The target is the Obg domain of GTPase Obg from Lawsonia intracellularis: MRFVDEVTISVSAGKGGNGCVSFRREKFIPKGGPNGGDGGDGGNIIFKADSRLLTLYDFRVQRHYRAQNGEGGKGSQRHGKKGEDLILHLPVGTIIFEQLLDKEYFLVDLDRPGVEFLIARGGRGGKGNEHFKSSTMRTPRFAQKGEMGEEKYLRLELKIL

The starting binder is a 120-residue nanobody: DVQLVESGGGLVQAGGSLGLSCAASGTISSNYTMGWYRQAPGKQREMVATSFSNGRTNYADSAKGRFTISRDNAKNTVYLQMNSLKPEDTAVYYCNYFEMISPAGTSDYWGQGTQVTVSS

The two are predicted to dock like this:
């Protein structure tokens, strides 16, 4: 009888940063035009196959992984930084299934050293109020929120010989 | 930080033998993987042999039966005994030290490389 090393984990890609609502400040002018910058994109989560690993043990110790959020936009057209991607190393031969509701879907077999797979995409940064300026809306008082990153529940499976 | 000191390269005739060693020093984990890789001119670096902390080993198909990796945990040193050498074994051989603190926290160190040349 063969034994299978397996574990269930959750991954959350980073949220996009919100766009900024901001206006130019000038003396004796009630409100200047919009200058809010965009939020940055959230970081992705990426799996990388590594032939120097034998087991899924470390995933049993830490079961929850989150990539960095994008930064919010700022005034004076300053954009937020993109959140950093999170690269997780797994043994070569690890098979990934996504668990969704009552069902499970095959995603990928990390069958060669160095193979990378984008497992969860980061959320898009929101646009600042500057992007909504128009001839009919010269001082937008709103900005776009950043989007949520993908969240997934995964079963990792590695055959032990 | 981990430092790797490789030794044992050189020139040898086909059919001969050569031993390589690599000593790791510095801040050494209790759980690490060491191995030997090689790179011939115009080719990508390839795994030759890997020694895992639990005593398991892995070999490239080209090395099986001819090469033996061994490890001295007291000295944090790995050895590669290469027998029945062939001209196609000619390459720069690199020692690798790898440790994983977490799936996102890996450390990866490489030696300077030692030339192995097998004459026909």
């Amino acid at each position: 009888m063969r034994f299978v090393d397996e574990v269930t984990i959750s991954v959350s890609a980073g949220k996009g940063g919100n766009g900024c609502v901001s206006f130019r400040r000038e003396k004796f002018i009630p409100k200047g035009g919009p200058n809010g910058g965009d939020g940055g994109d959230g970081g992705n989560i990426i799996f990388k196959a590594d032939s120097r690993l034998l087991t899924l043990y470390d995933f049993r110790v830490q079961r929850h992984y989150r990539a960095q959020n994008g930064e919010g936009g700022k005034g004076s057209q300053r954009h937020g930084k993109k959140g950093e991607d999170l690269i997780l190393h797994l043994p070569v031969g690890t098979i990934i299934f996504e668990q969704l509701l009552d069902k499970e879907y095959f995603l990928v077999d990390l069958d060669r050293p160095g193979v990378e797979f984008l497992i969860a995409r980061g959320g898009r940064g929101g646009k600042g109020n500057e992007h909504f300026k128009s001839s009919t809306m010269r001082t937008p008082r709103f900005a776009q929120k950043g989007e949520m990153g993908e969240e997934k529940y995964l079963r990792l499976e590695l055959k032990i010989l | 930080d981990v430092q790797l000191v490789e030794s044992g390269g050189g020139l040898v005739q086909a059919g001969g033998s050569l031993g390589l060693s690599c000593a790791a020093s510095g801040t050494i984990s209790s759980n690490y993987t060491m191995g030997w890789y090689r790179q011939a001119p115009g080719k990508q670096r390839e795994m030759v042999a890997t020694s895992f902390s639990n005593g398991r080993t892995n070999y490239a198909d080209s090395a099986k039966g001819r090469f033996t990796i061994s490890r001295d945990n007291a000295k944090n040193t790995v050895y590669l005994q290469m027998n029945s050498l062939k001209p196609e074994d000619t390459a720069v051989y690199y020692c690798n030290y790898f440790e994983m603190i977490s799936p996102a926290g890996t450390s990866d160190y490489w030696g300077q490389g030692t030339q192995v040349t097998v004459s026909s």

The target site spans strand residues Asp50, Tyr65 and Leu86 to His89, loop residues Ser51 to Leu54, and helical Asp58 and Phe59. Both chains are numbered sequentially, without an antibody scheme. Nothing is measured in a lab: structures and outcomes alike are computed. Each round mutates the baseline, the best design so far.

What happens with R56F+F98E?

Prediction: The pair scores far below the baseline, with no reliable pose. The binder's Arg56 (CDR2) normally lies against target Leu54, and its Phe98 (CDR3) against target Asp50, Arg52 and Leu53. Glutamate removes the ring and could put a negative charge beside Asp50, although R56F may share the blame.

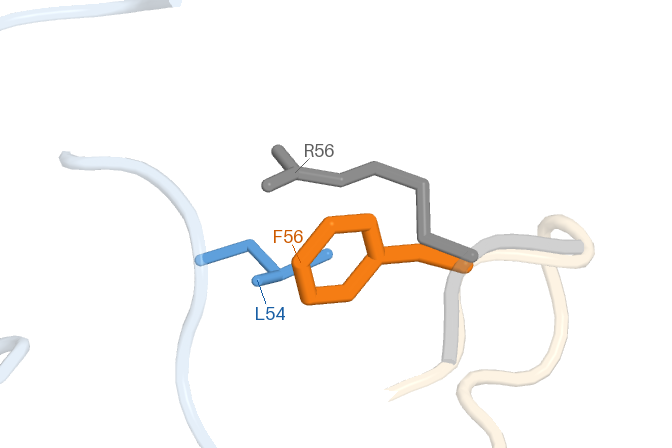
R56F near target Leu54, overlaid on the earlier pose, with the old side chain gray, the new one orange and target residues blue. Dashes in these pictures mark polar contacts in a single prediction; the text follows the consensus of the predictions, so the two can differ.

How does T33A+A104S fare?

Prediction: It underperforms heavily in silico, and its placement is uncertain. The binder's Thr33 (CDR1) packs against target Arg52 and hydrogen-bonds to its backbone, using a hydroxyl that alanine lacks. Binder Ala104 (CDR3) only grazes target Leu86, Ile87 and Leu88, a greasy stretch that may suit serine poorly.

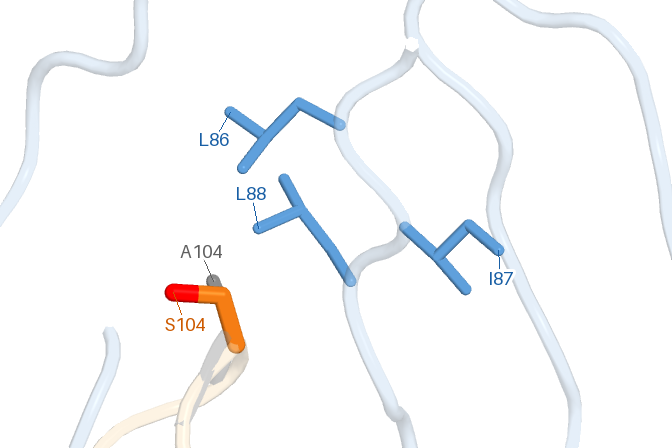
A104S with target Leu86, Ile87 and Leu88.

What does F52R+R56E do?

Prediction: This CDR2 pair is computed to be strongly unfavorable, leaving no dependable complex. Binder Phe52 rests on target Arg52 and Leu54, and binder Arg56 also covers Leu54. An arginine facing the target's arginine may be repelled, while glutamate offers the leucine less nonpolar surface.

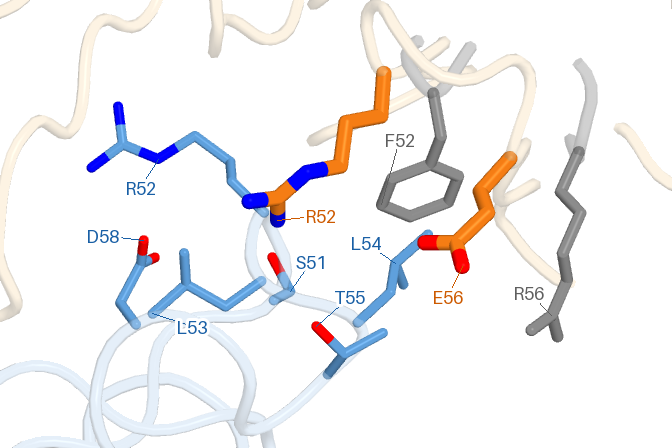
F52R+R56E with target Ser51 through Thr55 and Asp58.

And T33A+A104V?

Prediction: The variant falls far below the baseline and cannot be placed confidently. Binder position 104 now offers a nonpolar side chain to the target's Leu86 to Leu88, with no rescue. Losing binder Thr33's hydrogen bond to target Arg52 could explain both T33A results, but so could crowding at 104.

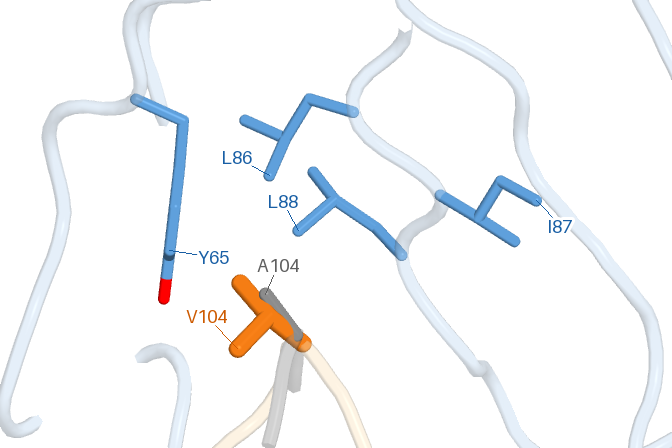
A104V with target Tyr65, Leu86, Ile87 and Leu88.

What comes of F52L+P103V?

Prediction: The design underperforms by a wide margin in silico, without a trustworthy pose. Leucine replaces the binder ring lying on target Arg52 and Leu54. Binder Pro103 (CDR3) nestles against target Asp58, Phe59, Tyr65 and Leu88 and forms a backbone-to-backbone hydrogen bond with His89. Both replacements are hydrophobic, suggesting that shape or proline's rigidity matters too.

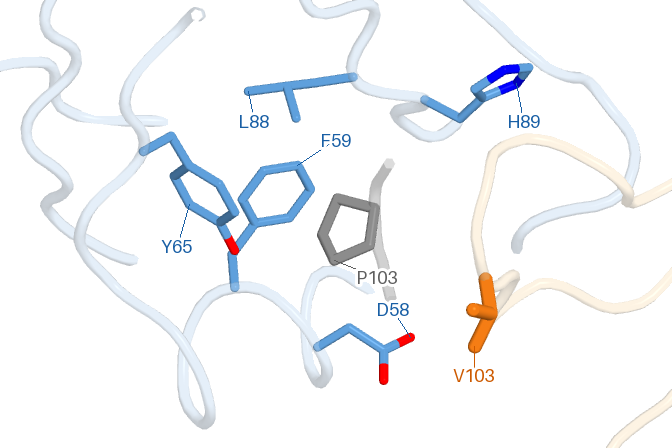
P103V overlaid on the earlier pose, with target Asp58, Phe59, Tyr65, Leu88 and His89.

How does M100H+D108E compare?

Prediction: It scores far lower, and no convincing pose emerges. In the binder's CDR3, Met100 packs against target Leu53 and Asp58, while Asp108 forms a salt bridge with target Arg52. Histidine may be too polar for Leu53, and glutamate, though still negative, may be too long for the bridge.

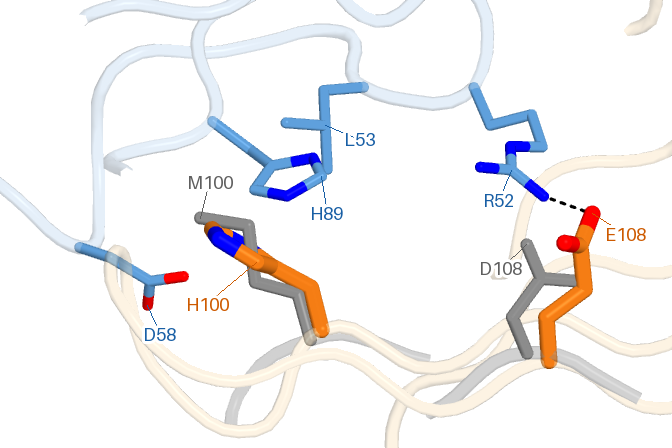
M100H+D108E with target Arg52, Leu53, Asp58 and His89.

What about M100L+T106V?

Prediction: This CDR3 pair outperforms the baseline in silico and is carried forward. Binder Leu100 keeps methionine's contacts with target Leu53 and Asp58, and Val106 keeps threonine's contact with target His89. Binder Pro103 loses its packing on target Leu88. Leucine is less flexible than methionine, and valine swaps a hydroxyl for a methyl, so either could improve the nonpolar fit; the contacts alone do not explain the gain.

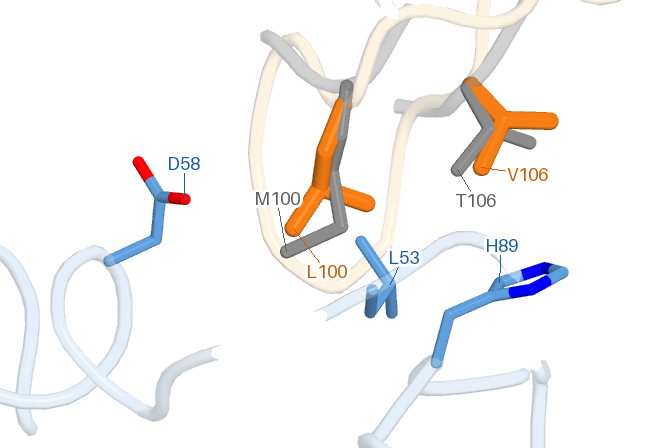
M100L+T106V with target Leu53, Asp58 and His89.

Where does F98Y+A104V land?

Prediction: It lands far below the new baseline, with an unresolved pose. Tyrosine adds a hydroxyl to the binder ring that meets target Asp50, Arg52 and Leu53. Valine enlarges binder Ala104, which in this baseline packs against target Leu86. Either spot may lack room for extra atoms.

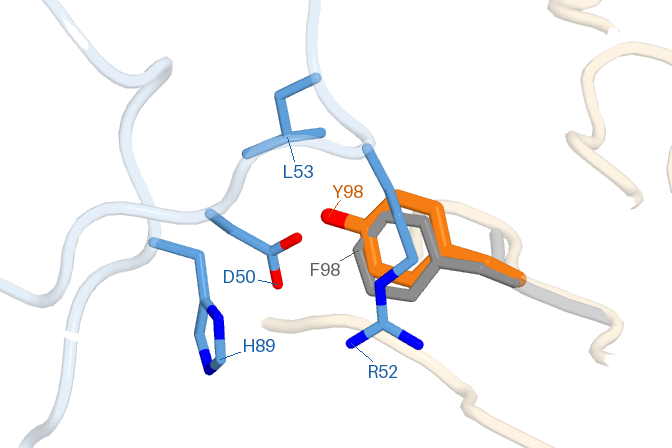
F98Y overlaid on the earlier pose, with target Asp50, Arg52, Leu53 and His89.

What is the effect of L100V+D108P?

Prediction: The computed effect is very unfavorable, and the binder has no reliable placement. Valine may be too short to reach target Leu53 and Asp58 as binder Leu100 does. Proline cannot replace binder Asp108's salt bridge to target Arg52, and it also constrains the CDR3 backbone.

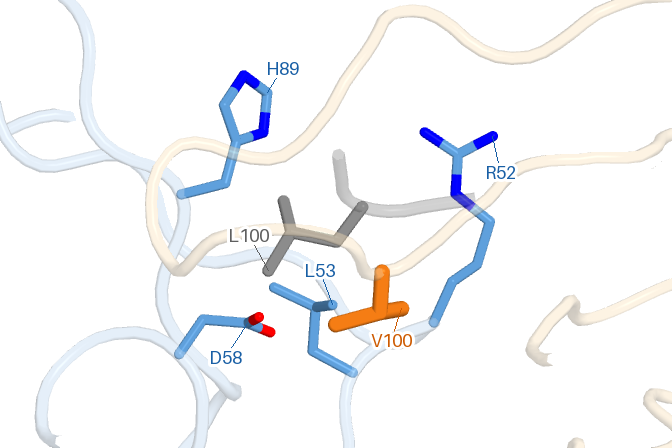
L100V overlaid on the earlier pose, with target Arg52, Leu53, Asp58 and His89.

How does R56N+N96E turn out?

Prediction: It scores far below the baseline. At the base of the binder's CDR3, Glu96 turns Asn96's hydrogen bond with target Arg52 into a salt bridge. However, binder Asn56 only brushes target Leu54, which arginine packed against, and binder Phe98 loses contact with target Asp50. The new charge pair apparently cannot offset the lost packing, and may itself disturb the fit.

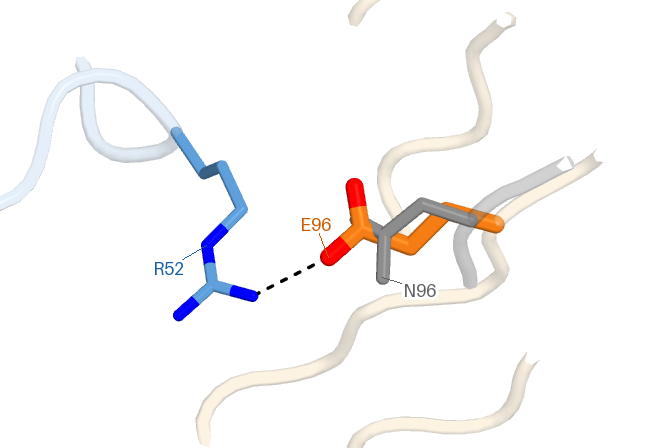
N96E with target Arg52.

What follows from F98Y+A104L?

Prediction: The pair badly underperforms in silico and yields no credible pose. Tyrosine again replaces the binder's Phe98 over target Asp50, Arg52 and Leu53, while a bulkier residue replaces its Ala104 beside target Leu86. The hydroxyl is a suspect in both F98Y rounds, but each also enlarges position 104.

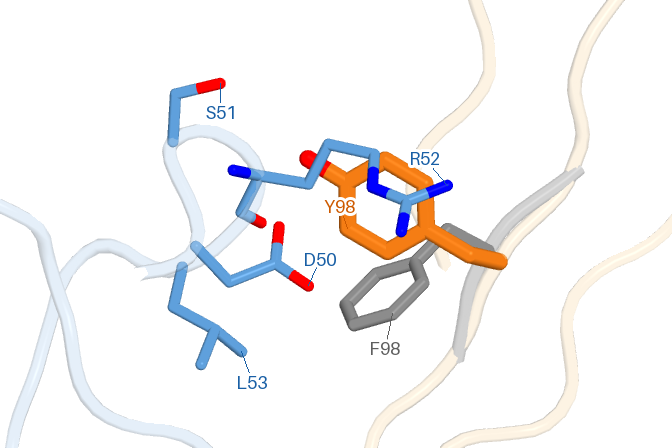
F98Y overlaid on the earlier pose, with target Asp50, Ser51, Arg52 and Leu53.

How does N54R+N96T do?

Prediction: It is computed to be highly unfavorable, with the pose left in doubt. Binder Asn54 (CDR2) hardly meets target Leu54, so there is little to lose there, though arginine adds bulk and charge. Threonine may be too short to keep binder Asn96's hydrogen bond with target Arg52.

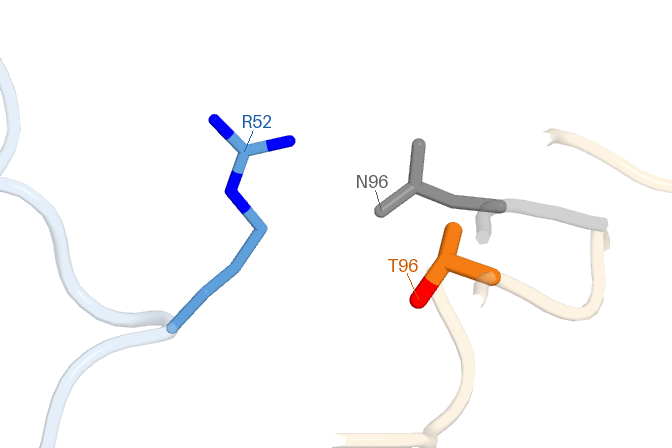
N96T with target Arg52.

And N96S+F98L?

Prediction: This variant also scores far below the baseline and lacks a dependable pose. Both mutations shrink binder side chains around target Arg52. Serine has less reach than the hydrogen-bonding asparagine, and leucine lacks the flat face that phenylalanine presents to target Asp50, Arg52 and Leu53.

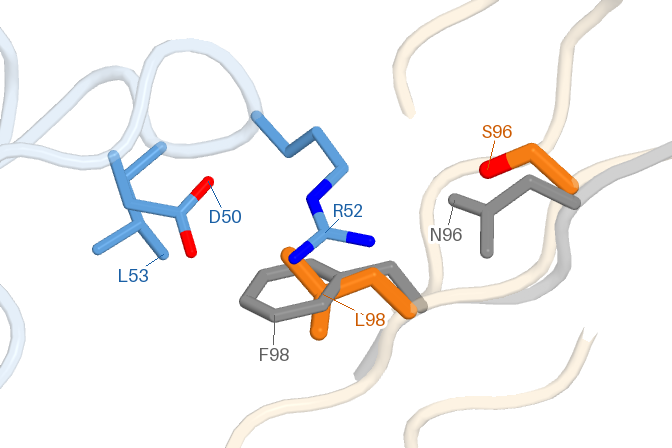
N96S+F98L overlaid on the earlier pose, with target Asp50, Arg52 and Leu53.

What does G105S+S107R bring?

Prediction: It outperforms the baseline in silico, and both mutations are kept. Neither of these binder CDR3 positions touches the target consistently, before or after, so contacts do not explain the gain. Replacing flexible glycine might steady the loop, but that is conjecture.

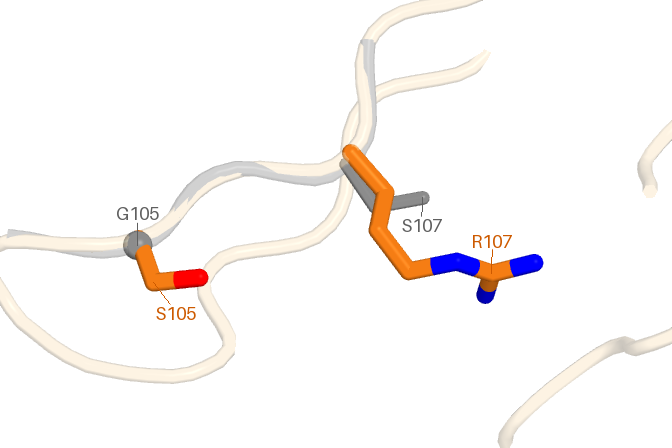
G105S+S107R, with no target residue near enough to draw.

What happens with F98H+A104P?

Prediction: The pair is computed to be strongly unfavorable, and no confident pose results. Histidine offers target Asp50, Arg52 and Leu53 a smaller, more polar ring than binder Phe98. Proline in place of binder Ala104, beside target Leu86, could distort the backbone next to Pro103.

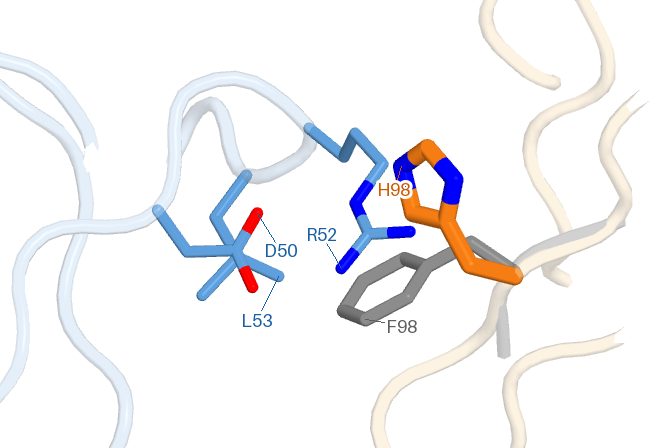
F98H overlaid on the earlier pose, with target Asp50, Arg52 and Leu53.

The best design carries M100L+G105S+T106V+S107R and scores far above the start, with a confidently predicted interface: DVQLVESGGGLVQAGGSLGLSCAASGTISSNYTMGWYRQAPGKQREMVATSFSNGRTNYADSAKGRFTISRDNAKNTVYLQMNSLKPEDTAVYYCNYFELISPASVRDYWGQGTQVTVSS

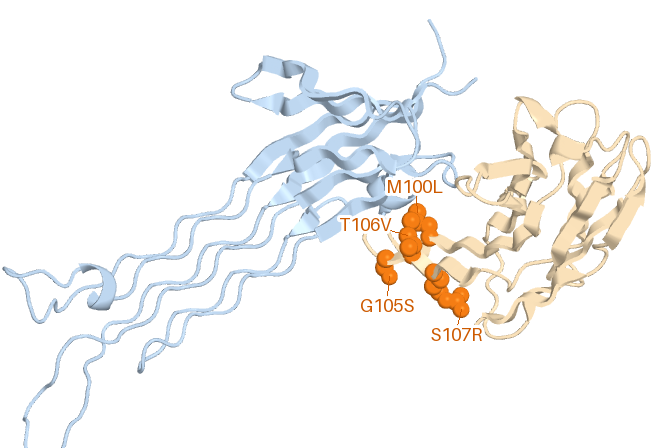
The final complex, with the target pale blue, the binder pale orange and side chains that differ from the start as orange spheres.

What does this target want from a binder?

The predictions favor surrounding target Arg52 with the binder's Thr33 and Asn96 for hydrogen bonds, Asp108 for a salt bridge, and Phe52 and Phe98 for aromatic packing. Target Leu54 is covered by binder Phe52 and the long side chain of Arg56.

Along the binder's CDR3, they favor leucine at 100 against target Leu53 and Asp58, small alanine at 104 against Leu86, and valine at 106 against His89. Binder Pro103 fits against target Asp58, Phe59 and Tyr65 while hydrogen-bonding to the His89 backbone. Binder Ser105 and Arg107 are favored together, without steady contacts.

The predictions argue against replacing either phenylalanine, enlarging Ala104, or altering the polar partners of target Arg52, even to gain a salt bridge. Because every round changes two residues, these preferences are inferred from pairs rather than established for any single mutation.